# A nanobody against a DUF6894 domain protein

The target was a DUF6894 domain-containing protein from Alphaproteobacteria, possibly represented here by just one domain.

Target sequence: MAYTLMPLFFFNVFNDAVTMDDEGAELVDAQAARAHAVKNARSLAAECVLHGYFIASNRIEIEDENRVVVDTVRFDEAVDLRP

Its site combined a helical face (H36, K39, N40, S43, L44, E47, L50), strand residues F11 and V13, and an acidic loop region from T19 to L27. The binder was a nanobody, with binding loops CDR1, CDR2 and CDR3.

Starting sequence: QVQLVESGGGLVQAGDSLRLSCAASGRLSSNYQYGWFRQALGKEREFVAVIILFFGRTYYTDSVKGRFTISRDNAKNTVYLQMNSLKPEDTAVYYCARSRLMLLFFTDDPDDYGYWGQGTQVTVSS

Here is the predicted structure of the unmutated complex.
């Protein structure tokens, strides 16, 4: 029997607090994990903007199944800041 | 993985209130979106209400706005749907669901929900 195994990723939010992802989610690869993190970072940033601020260095860290950070999405990477 | 168990359905008359409960097998995680969908006989499952726990933000389908309220009790690992001023058109099996992934933006697409309860019947007679 063969199952298609998808890697497990954890998405930890670093803003005015640290919110660790205890469950994780299976995604096809690291690129899919990054795309997901970008969408969520944009939603977090939009909420901040509704309250009158934006913190460029806030981020979502992506960990693999061994809890090793494999990617980081900063809010100023997720949102294109224009002069 | 999470298991969801709905309760609180029943037979009521138009104008009555009911509160549905969705007990989760583990802690309600703030990274996820929890919601209620319903399926009337012969129809497709439709979005009713959702709460994004991270913000405490709620969204409702137009036909229930002002009558239904989604809420949670983190101590009991439970999400609620308070249904007031019930109408015969609210008759359906009500399903509790949780998003498959971390989801901090609104979606009414059932495909974004990976965990579902078995449903509880709500029947509203005129």

Numbering runs sequentially along each chain. Replaced residues always belong to the binder, and the partners they touch to the target. Nothing was measured in a laboratory: all structures and binding effects are a model's predictions. Each mutant was built on, and compared with, the best design so far, called the working design.

## The helical face and the acidic loop

L104F changed a CDR3 leucine that lay against target N40 and L44, with backbone hydrogen bonds to N40 and S43. The mutant was predicted to bind better and became the working design. Phenylalanine gave up the S43 bond but kept the other contacts and reached V13, suggesting that the larger ring filled hydrophobic space between helix and strand.

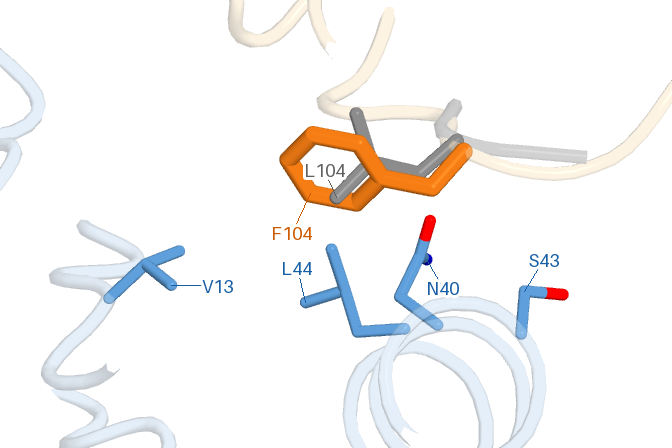
L104F near target V13, N40, S43 and L44, with the old side chain gray, the new one orange and target residues blue. Here and below, any dashes link polar atoms that lie close in one sampled model; the text follows the consensus of the predictions, so the two can differ.

R98I replaced a CDR3 arginine that formed a salt bridge with target E23. The calculation disfavored it. Isoleucine found no lasting partner, and binder L101 lost target L27. New contacts elsewhere, including a hydrogen bond from binder Y115 to E23, apparently could not make up for the charge pair.

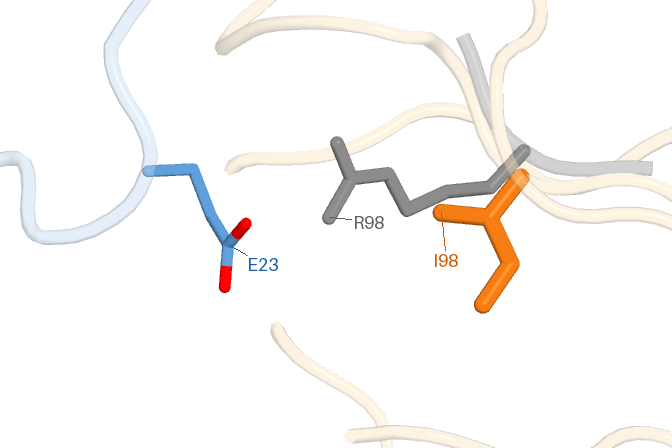
R98I beside target E23.

Y34M+F54I altered a CDR1 tyrosine with no stable target contact and a CDR2 phenylalanine resting on L44. This pair was predicted to boost binding, and both replacements were carried forward. Neither new residue held a contact, and binder M102 lost a backbone hydrogen bond to target N40, so the contacts do not explain the gain.

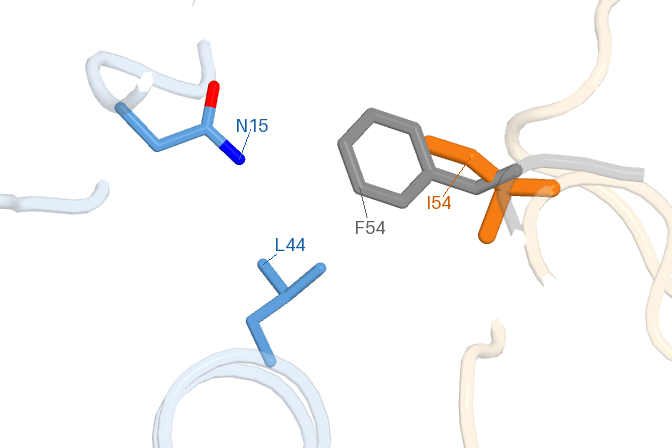
F54I with target N15 and L44.

## Nonpolar contacts from CDR3 and CDR2

L101M+F104I changed two CDR3 residues: L101 touched target A25, L27 and H36, while F104 touched V13, N40 and L44. The mutant was less likely to bind, by the model. Methionine lost L27, and isoleucine retained only L44. Both probably fitted less snugly, though their effects could not be separated.

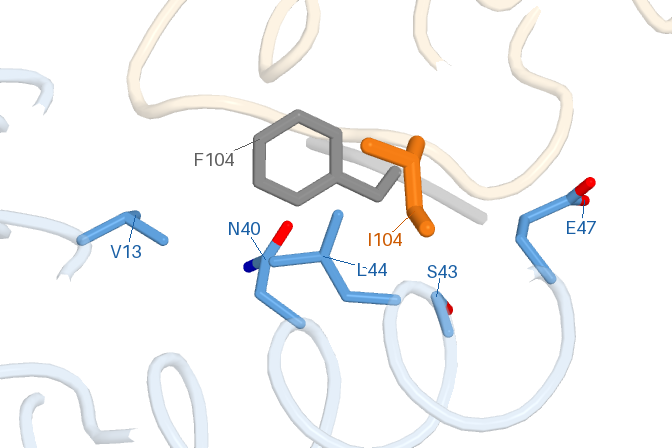
F104I among target V13, N40 and L44.

In F55L+M102L, the original CDR2 phenylalanine covered target L44 and E47, and the CDR3 methionine met F11 and N40, with a backbone hydrogen bond to H36. Predicted binding was far worse. L55 lost L44, while L102 kept F11 and H36 but traded its packing against N40 for a backbone bond. Reduced packing at either position may have been responsible.

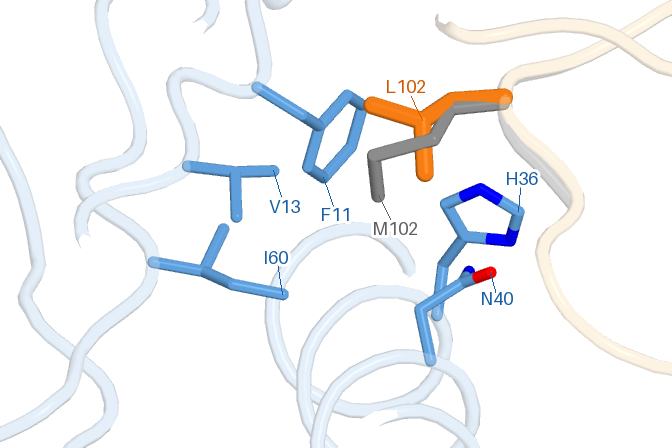
M102L near target F11, H36 and N40.

## CDR2 around target E47

F55L+R57Y replaced the ring over target L44 and E47 together with a CDR2 arginine salt-bridged to E47. It was predicted to diminish binding. Leucine again missed L44, and tyrosine offered E47 only a neutral hydrogen bond, plausibly a poorer match for a carboxylate. Binder R100 also lost its hydrogen bond to the backbone of target E26.

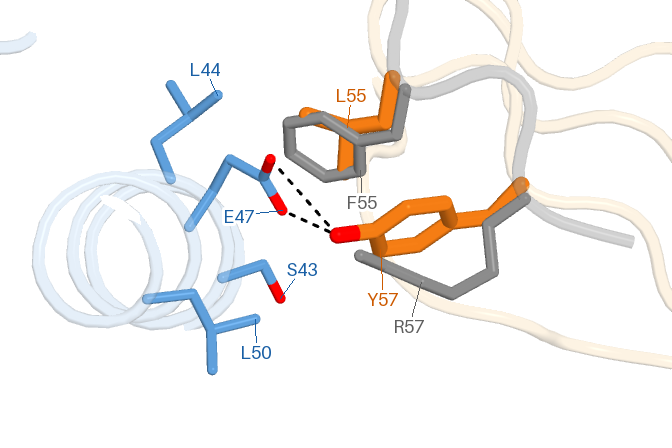
F55L+R57Y beside target L44 and E47.

Y32N+R57Y combined the same arginine replacement with a change to a CDR1 tyrosine that only grazed target D21 and E23. The calculation strongly disfavored this mutant. The model could not place it reliably, so no new contacts could be read, and a role for the missing positive charge remained conjecture.

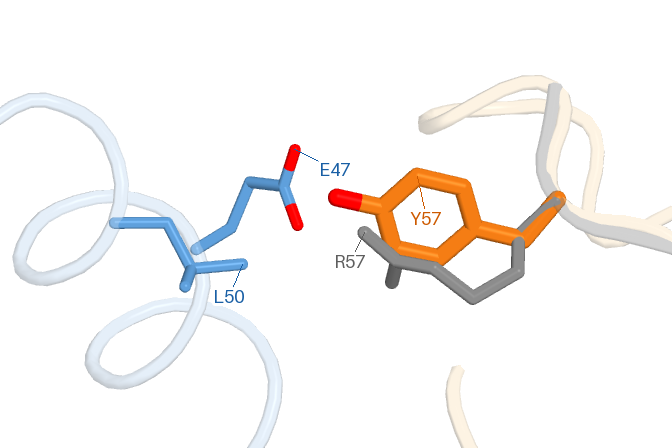
R57Y near target E47 and L50, with the mutant superimposed on the earlier design's pose.

## Along the target helix

F104M exchanged the ring that touched target V13, N40 and L44 for a flexible chain. The mutant was predicted to bind worse. Methionine kept L44 and made backbone hydrogen bonds to N40 and S43, but lost the packing against V13 and N40. Like leucine and isoleucine, it missed V13, which suggests that the ring's reach mattered more than extra hydrogen bonds.

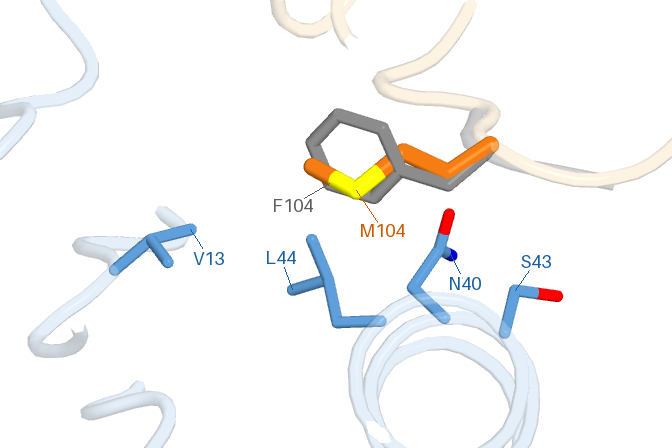
F104M with target V13, N40, S43 and L44.

R98P+F105H altered the arginine paired with target E23 and a CDR3 phenylalanine lying against K39 and N40. By the model, binding became less likely. The pose shifted, proline had no steady partner, and histidine moved to S43. Losing either the salt bridge or the nonpolar ring could account for the decline.

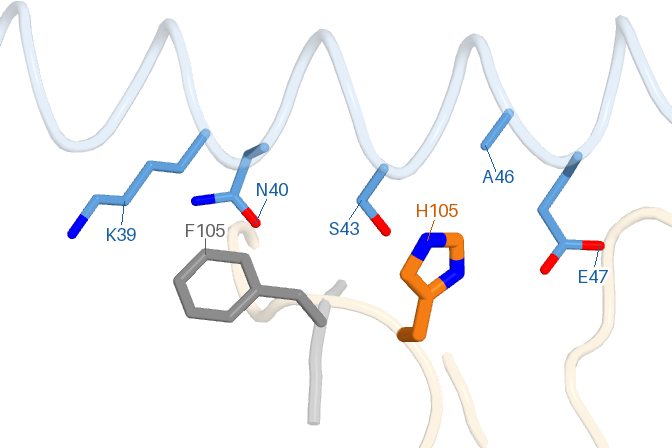
F105H near target K39, N40 and S43.

F55Q put a polar amide in place of the ring covering target L44 and E47. This single replacement was predicted to diminish binding sharply. Glutamine still touched E47 but not L44, and binder R100 lost its bond to target E26. An amide was probably a poor cover for the hydrophobic leucine.

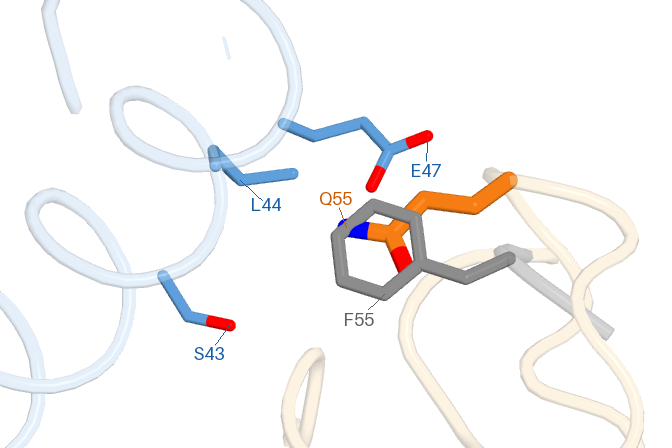
F55Q beside target S43, L44 and E47.

## The flanks of the site

R100E reversed the charge of the CDR3 arginine that hydrogen-bonded to the backbone of target E26. The calculation disfavored the reversal. Glutamate made no persistent contact, presumably because it cannot donate that bond and brings negative charge toward an already acidic loop.

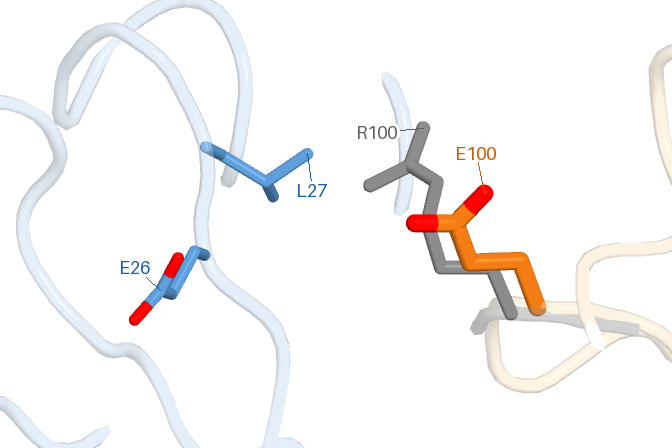
R100E near target E26 and L27.

F105H, this time alone, replaced the phenylalanine against target K39 and N40. Binding was predicted to be worse. Histidine kept K39 and hydrogen-bonded to S43 but lost N40, and the bond from binder R100 to target E26 disappeared. The smaller, polar ring seemed to cover this stretch of helix less well.

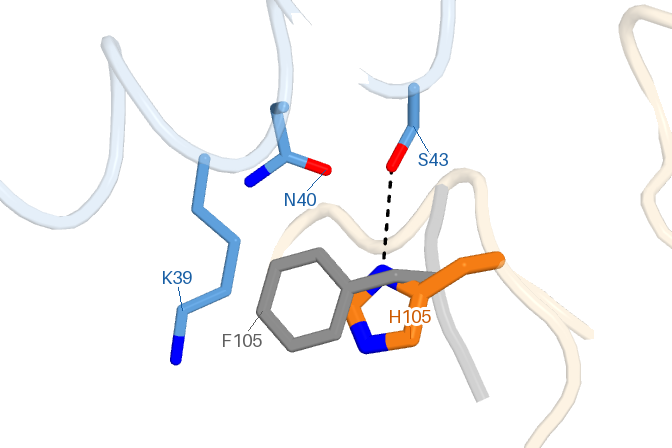
F105H with target K39, N40 and S43.

Y32F+F55P removed the hydroxyl from the tyrosine grazing target D21 and E23, and replaced the ring on L44 and E47. The model rated this mutant less likely to bind. F32 settled against E23, but proline missed L44 and binder M102 lost target F11. Those hydrophobic losses probably outweighed the new contact.

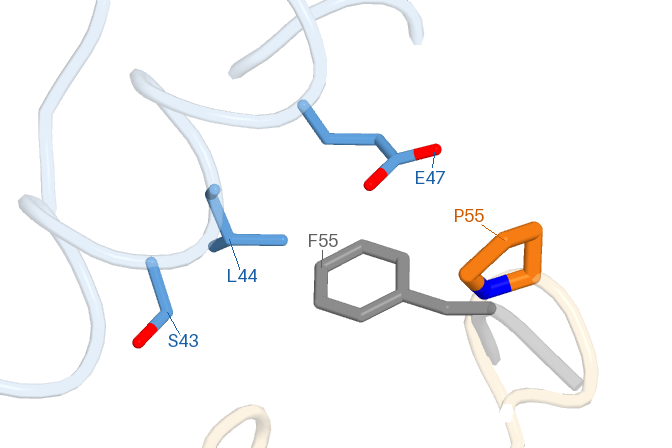
F55P beside target S43, L44 and E47.

## CDR1 and the target loop

Y32D+L101N changed that same tyrosine, near target D21 and E23, and the leucine against A25, L27 and H36. The pair was predicted to bind far worse. In a shifted pose, D32 had no stable partner and N101 left the leucine's patch to hydrogen-bond with D21 and E23. Binder F55 lost target L44, and binder R100 lost target E26. New polar contacts from CDR1 apparently did not repay the lost packing, and the added acid may have been repelled.

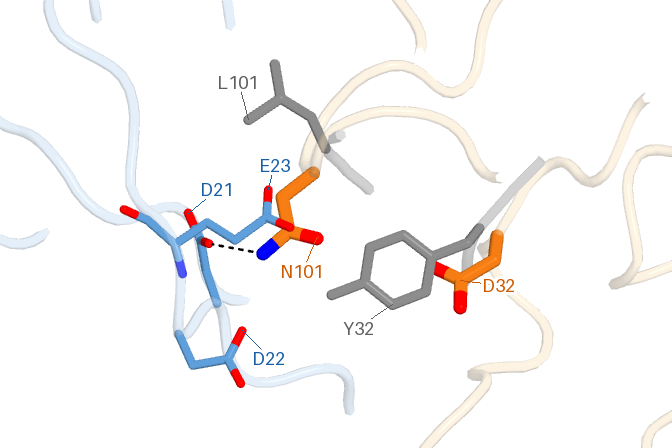
Y32D+L101N near target D21, D22 and E23, with the old binder superimposed on the new pose.

R27S+F55L replaced a CDR1 arginine that then had no steady partner, along with the phenylalanine on target L44 and E47. The calculation disfavored the combination. Serine merely brushed E23, and binder R100 lost its bond to target E26. L55 missed L44, as had every replacement at that position, making this a plausible cause.

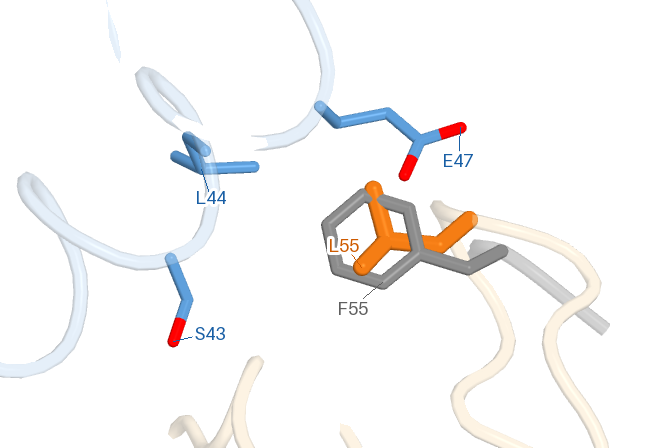
F55L with target S43, L44 and E47.

N31G+M102F changed a CDR1 asparagine that skimmed target T19 and the methionine that met F11, N40 and, through its backbone, H36. The mutant was predicted to bind far better and became the working design. G31 still only skimmed T19, whereas F102 spread across F11, T19, M20 and D21, with backbone hydrogen bonds to H36 and N40. A ring bridging strand and loop is the likelier explanation, although neither replacement was tried alone.

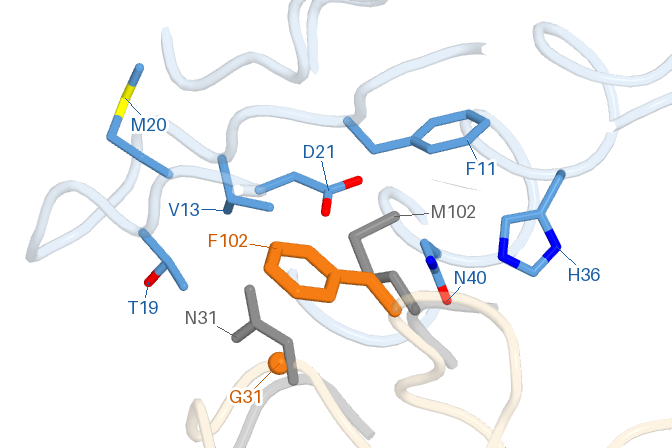
N31G+M102F among target F11, T19, M20, D21, H36 and N40.

## The whole interface

The best design carried N31G+Y34M+F54I+M102F+L104F. It was predicted to bind far better than the starting nanobody, with a confidently modelled interface in which binder R27 also formed a salt bridge to target D22.

Final sequence: QVQLVESGGGLVQAGDSLRLSCAASGRLSSGYQMGWFRQALGKEREFVAVIILIFGRTYYTDSVKGRFTISRDNAKNTVYLQMNSLKPEDTAVYYCARSRLFLFFFTDDPDDYGYWGQGTQVTVSS

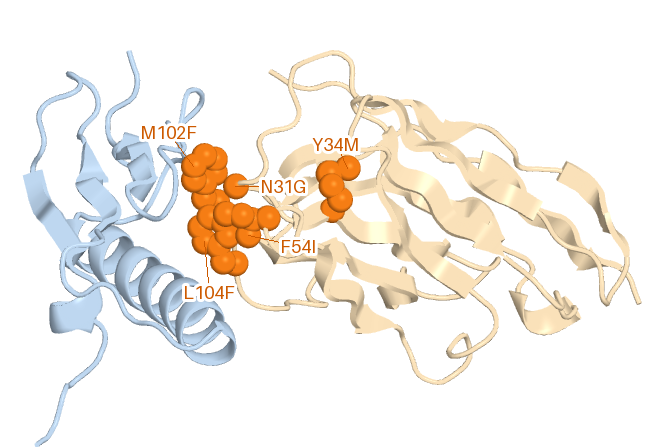
The final complex, with the target pale blue, the binder pale orange and side chains that differ from the start as orange spheres.

The predictions favor a nonpolar, largely aromatic center: binder F102 across target F11 and the T19–D21 loop, F104 between V13 and L44, F105 against K39 and N40, and F55 over L44, with L101 fitting A25, L27 and H36. Single replacements support the rings at 55, 104 and 105, while the evidence for 101 and 102 comes from pairs.

Around that center, they favor arginines facing the target's acidic residues: binder R98 at E23, R100 at the E26 backbone and, less directly tested, R57 at E47 and R27 at D22. They argue against removing those charges, placing acids near the loop, or swapping the central hydrophobic side chains for smaller or polar ones, even when the swap adds a hydrogen bond.